# Designing a nanobody against an SMI1 / KNR4 family protein

The target, a bacterial SMI1 / KNR4 family protein: MSNIVDKIKSIKDVSAIKGCTTAQIREAQESLDLVFPDEYIEYVKAFGCIDFGSTEWTGLNIQGRLNTVTATQQEKNVNNAFPKKSFVLEDLAIDAKKIVVDEDGKVYLLQYEKISPLCDSITEYLDMCIKKNR

The starting nanobody, numbered sequentially along its chain: DVQLVESGGGVVQPGGSLRLSCVASGYTFGFFRLGWYRQAPGKEREKVAHIFKDGIIMYADSAKGRFTISRDESKNTVYLQMNSLRPEDTAAYYCRAELSPDGPAYWGQGTLVTVSS

Co-folded model of the target and the binder:
Amino acid sequence: MSNIVDKIKSIKDVSAIKGCTTAQIREAQESLDLVFPDEYIEYVKAFGCIDFGSTEWTGLNIQGRLNTVTATQQEKNVNNAFPKKSFVLEDLAIDAKKIVVDEDGKVYLLQYEKISPLCDSITEYLDMCIKKNR
Amino acid sequence: DVQLVESGGGVVQPGGSLRLSCVASGYTFGFFRLGWYRQAPGKEREKVAHIFKDGIIMYADSAKGRFTISRDESKNTVYLQMNSLRPEDTAAYYCRAELSPDGPAYWGQGTLVTVSS
């Protein structure tokens, strides 16, 4: 059975940074007052952060706009509709679209103040990203 | 408009090092991503590394630990320091620039790196 780590490794031209530590995960969860879903934890431990094609995911062990805590707090500060116990996985940088994930790993599209279900897992969202970049 | 000129390629023995340079010009508002790709004979072109405008650096798995990308903004130059070179690193190395996420990519002419004993 492939997990999210194996699927990411198979992506043509994926690039990454260094994976984060468990301490960095704990600190991020405290800062955001949430528990990351298992797939997100596996992803950031292995890669820290990834990009491929037009896809740029947030992560840990990185500073700035791709840091998960930074990206999430910035959106919460300017968007009262930001859902509880959720974090920003990707800023699509078009029409205020953000990809948001909750503690159960469910994935939503946040656009302005509208929240719409997108898919049921981070792995499913990864499959969408892979298809978009073909 | 956009021009990318690579240099620094050559022939080296396994375990050796090379530093590639790419001088970029012809863009007014900077770049979104700037970096290196390579193409070995009979293979598809593949990513090596890139730098985002805000300084974030990403590496392909094959480059991690052996290659270092950097830039000198004052010279509009991006570098690829390649250490511990292997025969599998033999390829034409291309500089690639994207000025925006949805815009076209711009490529240099390439510089040849040959790693052989």
């Amino acid at each position: 059975m492939s997990n999210i780590v194996d699927k990411i490794k198979s992506i043509k031209d994926v690039s990454a940074i260094k994976g984060c530590t468990t301490a960095q995960i704990r600190e991020a969860q405290e800062s955001l007052d949430l528990v990351f879903p298992d797939e997100y934890i596996e992803y950031v431990k292995a890669f820290g952060c990834i990009d491929f094609g037009s896809t740029e995911w947030t992560g840990l062990n990185i500073q700035g706009r791709l840091n998960t805590v930074t990206a999430t707090q910035q959106e919460k500060n300017v968007n009262n509709a930001f859902p509880k116990k959720s974090f920003v996985l990707e800023d699509l940088a078009i029409d205020a679209k953000k990809i948001v994930v909750d503690e159960d790993g469910k994935v939503y599209l946040l656009q302005y103040e509208k929240i719409s279900p997108l898919c049921d897992s981070i792995t499913e969202y990864l499959d969408m990203c892979i298809k978009k970049n073909r | 408009d956009v021009q990318l000129v690579e240099s620094g390629g050559g022939v080296v023995q396994p375990g050796g090092s090379l530093r590639l340079s790419c001088v970029a010009s012809g863009y007014t508002f900077g770049f979104f991503r700037l970096g290196w790709y390579r193409q070995a004979p009979g293979k598809e072109r593949e990513k090596v590394a890139h730098i985002f405008k805000d300084g974030i650096i990403m590496y392909a798995d094959s480059a991690k630990g052996r290659f270092t990308i950097s830039r000198d903004e004052s010279k509009n130059t991006v570098y690829l320091q390649m250490n511990s070179l292997r025969p599998e690193d033999t390829a034409a190395y291309y500089c690639r620039a994207e000025l925006s996420p949805d815009g076209p990519a711009y490529w240099g002419q390439g510089t040849l790196v040959t790693v052989s004993s």

However plausible they look, all structures and binding effects here are predictions, not measurements.

## The CDR2 surface

Under F52M/I56M/Y59N, the interface is predicted to become far weaker. In the starting binder, Phe52 rests against target Asp51 and Glu56, Ile56 lies against Ile62 and Leu66, and Tyr59 shares a backbone hydrogen bond with Ala16. The variant has no reliable placement on the target. Flexible methionines may fit less snugly, but the three substitutions cannot be judged separately.

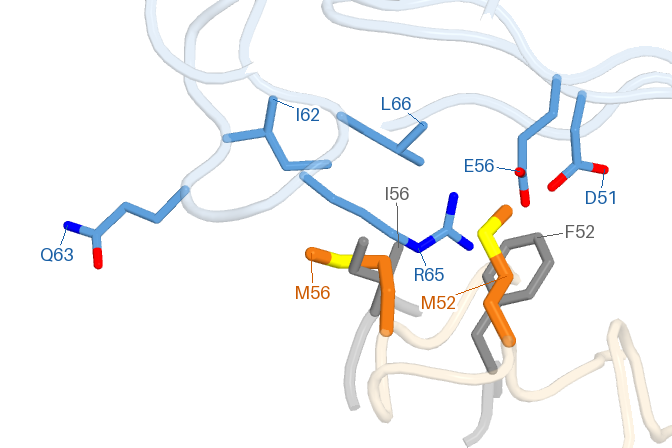
F52M and I56M near target Asp51, Glu56, Ile62 and Leu66, with old side chains gray, new ones orange and target residues blue. These views use one predicted model apiece and draw its polar contacts as dashes; some don't hold up in repeat predictions, and the text doesn't count them.

## CDR3 and CDR1

In the calculations, A105G appears to boost binding. Neither alanine nor glycine at this CDR3 position keeps a steady hold on the target, so contacts do not explain the gain. This variant becomes the running best.

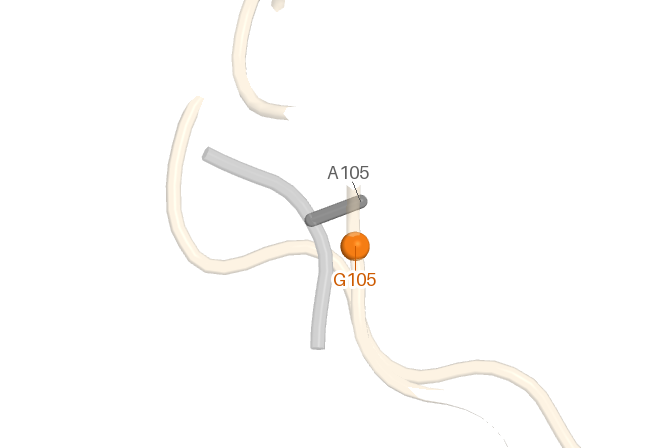
A105G, with no target residue close enough to draw.

Predicted affinity after P101S stands below that of the running best. Binder Pro101 only grazes target Gly53 and Ser54, whereas serine settles against Ser54. That closer contact may not repay the loss of proline's stiffening effect on CDR3.

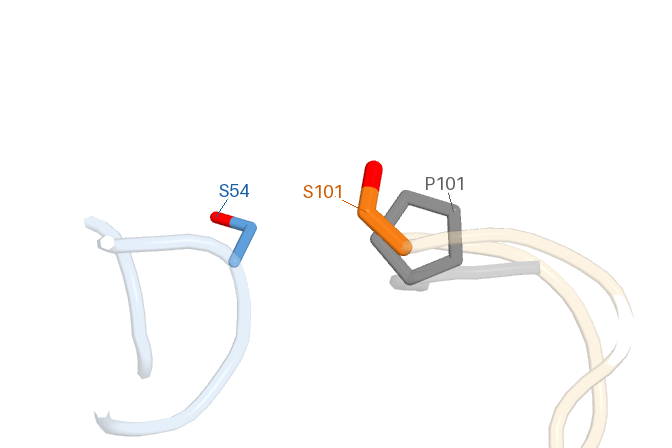
P101S beside target Ser54.

With R33N/P101Q/D102S, the modelled interface becomes much weaker. In CDR1, binder Arg33 forms a salt bridge with target Asp51 and a hydrogen bond to the Gly53 backbone; asparagine keeps neither. Gln101 gains a hydrogen bond to target Glu56, while Ser102 loses the aspartate's faint touch on Ser54. The missing charge pair is a likely cause, though not isolated here.

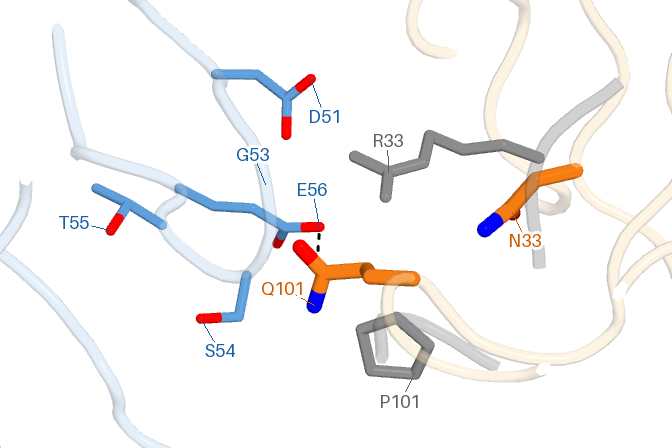
P101Q and R33N near target Asp51, Gly53, Ser54 and Glu56.

F32L/D54T/P101W appears to compromise binding severely in the prediction, leaving no trustworthy arrangement of the complex. Binder Phe32 and Pro101 only skim the target, but Asp54 in CDR2 pairs with target Arg65. Losing that charge or adding tryptophan's bulk could each be responsible.

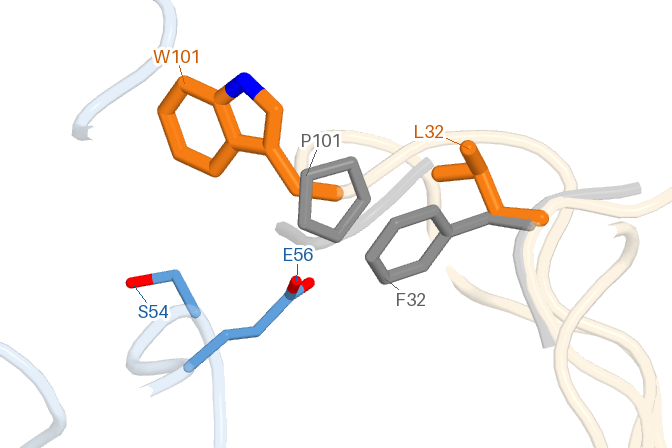
P101W and F32L laid onto the earlier design's pose, near target Ser54 and Glu56.

Computed affinity after F32Y stands above that of the running best. Where phenylalanine only brushes target Glu56, tyrosine lies against it and forms a hydrogen bond, as its added hydroxyl allows. Binder Arg33 also gains a salt bridge to Glu56, and Met58 picks up contact with target Ile50. F32Y is carried forward alongside A105G.

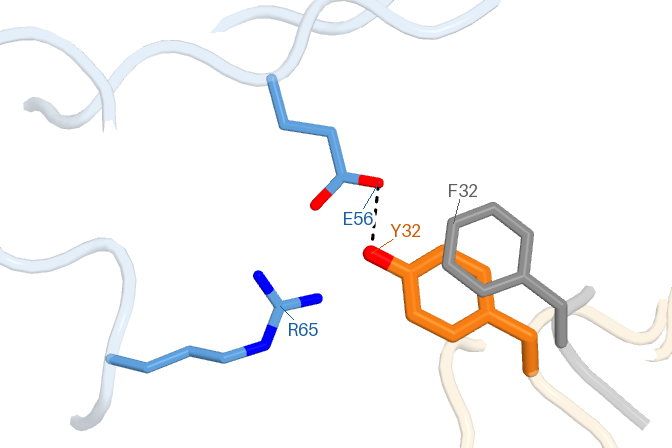
F32Y with target Glu56 and Arg65.

## The charge pairs

Under R33S, the interface is expected to become far weaker. Binder Arg33 now bridges two target carboxylates, Asp51 and Glu56. Serine, short and neutral, makes no lasting contact, and the binder shifts on the target, suggesting that the arginine helps fix its position.

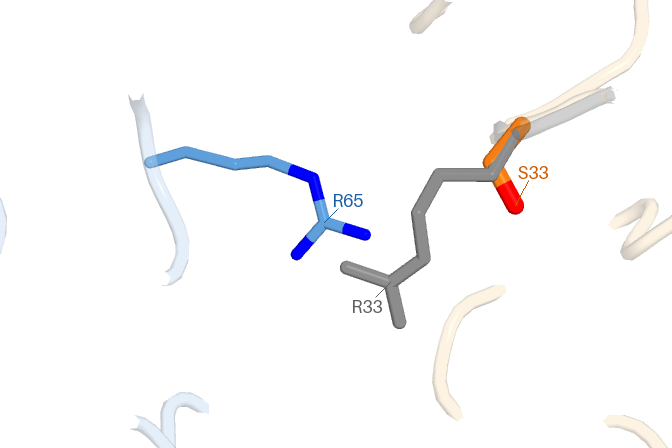
R33S, with the old binder laid onto the new pose and target Arg65 drawn.

As modelled, R33T appears to compromise binding heavily. Threonine likewise loses both salt bridges, and added contact between the binder's framework Glu44 and target Lys12 does not compensate. A hydroxyl seems a poor replacement for a long, positive side chain.

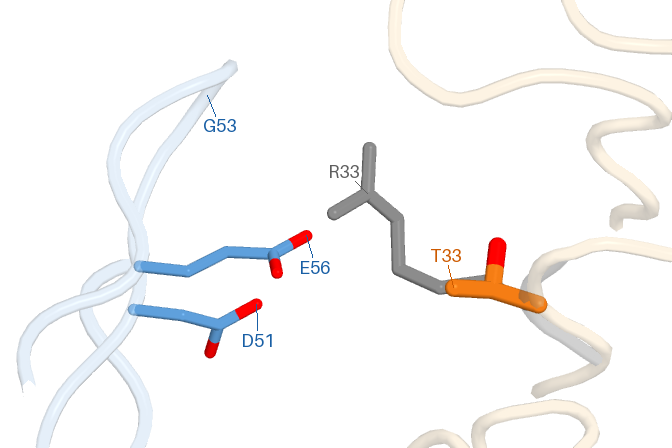
R33T near target Asp51, Gly53 and Glu56.

Predicted affinity after D54T alone falls far below that of the running best. Binder Asp54 nestles against target Arg65 in a salt bridge, which neutral threonine cannot form, and no dependable binding position emerges. This substitution could therefore account for the earlier F32L/D54T/P101W result, although that does not clear its two companions.

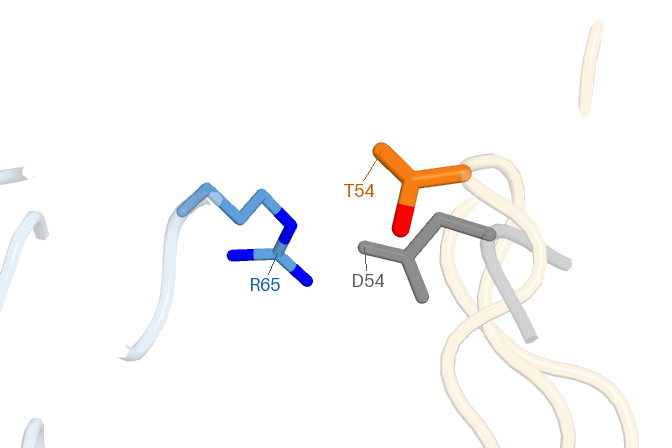
D54T beside target Arg65.

## CDR3 at Ser54 and Ile94

Under L34M/P101L/D102Y, the interface is predicted to become stronger. Binder Pro101 and Asp102 hardly reach target Ser54. Leu101 now presses against Ser54 and Glu56, while Tyr102 lies against Ser54 and Ile94 and hydrogen-bonds to the Leu92 backbone. Position 34, in CDR1, has no steady target contact either way.

Elsewhere, binder Tyr32 gains a hydrogen bond to target Arg65, and Met58 lets go of Ile50 and Asp51. Larger CDR3 side chains plausibly cover surface that was unused, but the credit belongs to the set. All three substitutions enter the running best.

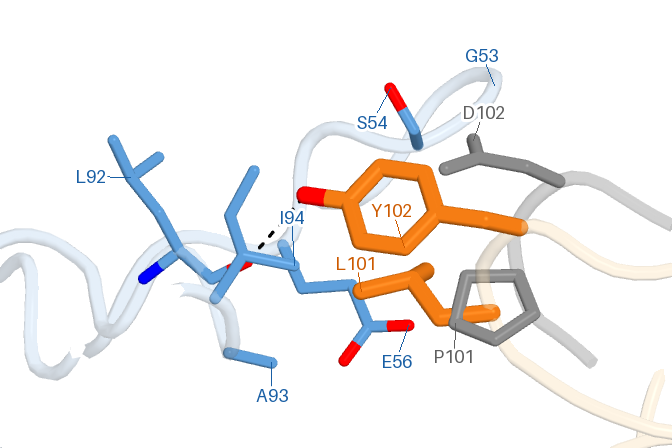
P101L and D102Y with target Ser54, Glu56, Leu92 and Ile94.

## The site around Asp51

In the calculations, R33Y appears to compromise binding greatly. The binder's arginine holds target Asp51, Glu56 and the Gly53 backbone; with tyrosine, no credible complex is found. Size without positive charge seems insufficient.

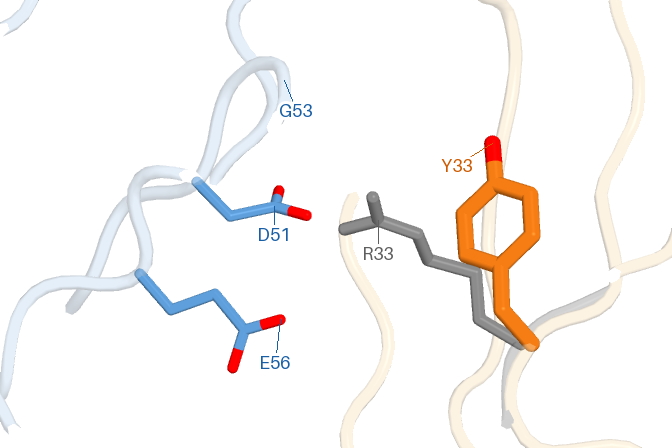
R33Y laid onto the earlier design's pose, near target Asp51, Gly53 and Glu56.

Expected affinity after R33K stands about level with that of the running best. Lysine keeps the salt bridge to target Asp51 and the hydrogen bond to Gly53, but gives up Glu56. The essential feature thus seems to be a positive charge reaching Asp51, with the second bridge dispensable. The running best keeps arginine.

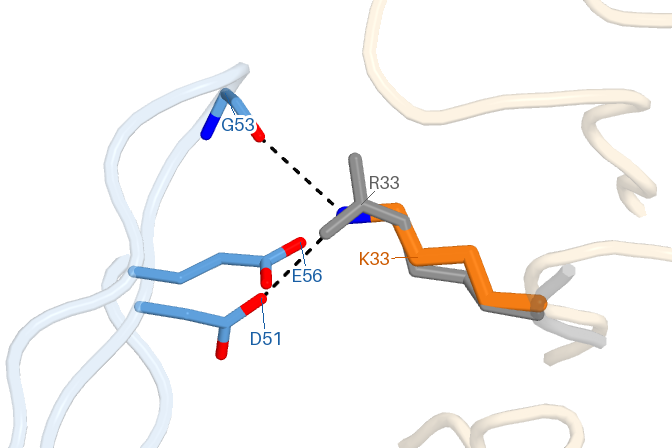
R33K with target Asp51, Gly53 and Glu56.

With R33N alone, the modelled interface becomes far weaker. The binder has no convincing position once arginine's links to target Asp51, Glu56 and Gly53 are removed. Asparagine can donate hydrogen bonds but lacks both reach and charge, which may also explain the R33N/P101Q/D102S result.

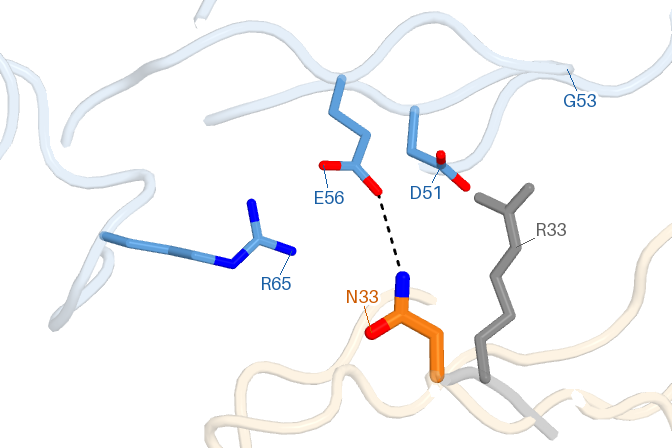
R33N near target Asp51, Gly53, Glu56 and Arg65.

## The aromatic contacts

Y102N appears to compromise predicted binding. Asparagine only skims target Ser54, losing tyrosine's contact with Ile94 and its hydrogen bond to the Leu92 backbone. This supports a contribution from binder Tyr102 itself, probably because it has both the length and the nonpolar surface to engage that loop.

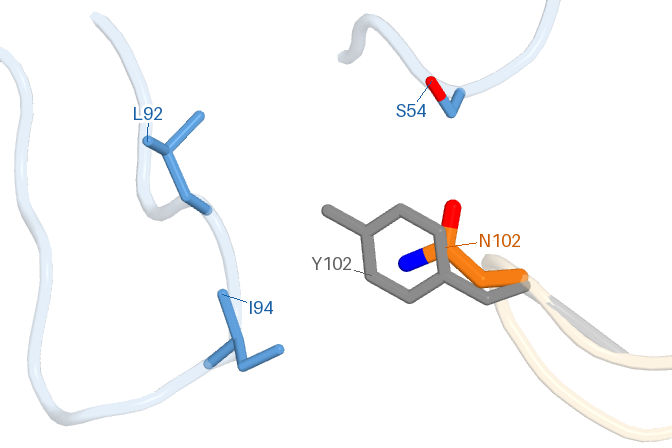
Y102N near target Ser54, Leu92 and Ile94.

Computed affinity after Y32L stands below that of the running best. Leucine cannot make tyrosine's hydrogen bonds to target Glu56 and Arg65, and has no steady contact. Binder Arg33 also loses its Glu56 bridge, while Met58 regains target Ile50 and Asp51. Since tyrosine outperforms both phenylalanine and leucine, its hydroxyl is the likely advantage.

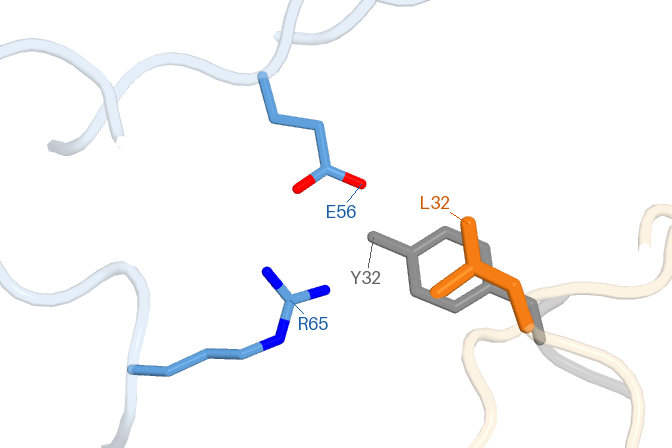
Y32L near target Glu56 and Arg65.

## What the target wants from a binder

The best design overall carries F32Y/L34M/P101L/D102Y/A105G and is predicted to bind far better than the start, with a confidently modelled interface.

Its sequence: DVQLVESGGGVVQPGGSLRLSCVASGYTFGFYRMGWYRQAPGKEREKVAHIFKDGIIMYADSAKGRFTISRDESKNTVYLQMNSLRPEDTAAYYCRAELSLYGPGYWGQGTLVTVSS

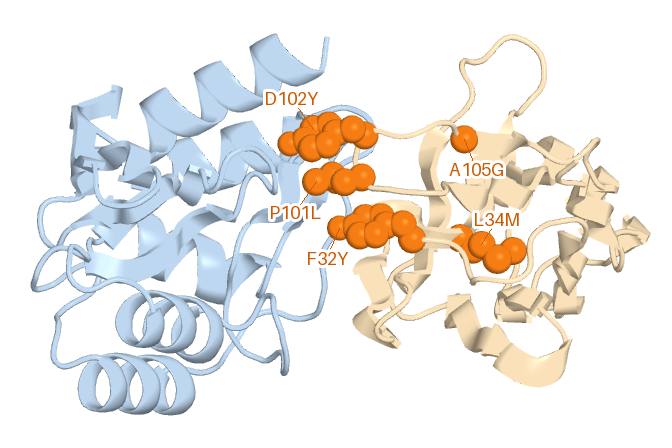
The whole final complex, with the target pale blue, the binder pale orange and side chains that differ from the start as orange spheres.

Above all, the predictions favor complementary charges: arginine or lysine at binder position 33 facing target Asp51, and aspartate at 54 facing target Arg65. They also favor tyrosine at binder position 32, to hydrogen-bond with Glu56 and Arg65, and at 102, to reach Ile94 and the Leu92 backbone. Leu101 and Met34 are supported only as part of a set, and Gly105 helps for reasons the contacts do not show.

The rest of the interface persists from the start, though no position in it is tested singly. Binder Phe52, Ile56 and Met58 supply nonpolar packing, His50 hydrogen-bonds to target Asp51, and Tyr59 pairs its backbone with Ala16. The binder's framework Glu44, Arg45, Lys47 and Lys64 hold the target loop from Lys12 to Ile17, with Lys47 also bridging to Asp51.

The predictions argue most strongly against neutral residues at binder position 33, threonine at 54 and the combination F52M/I56M/Y59N, and also disfavor leucine at 32, serine at 101 and asparagine at 102.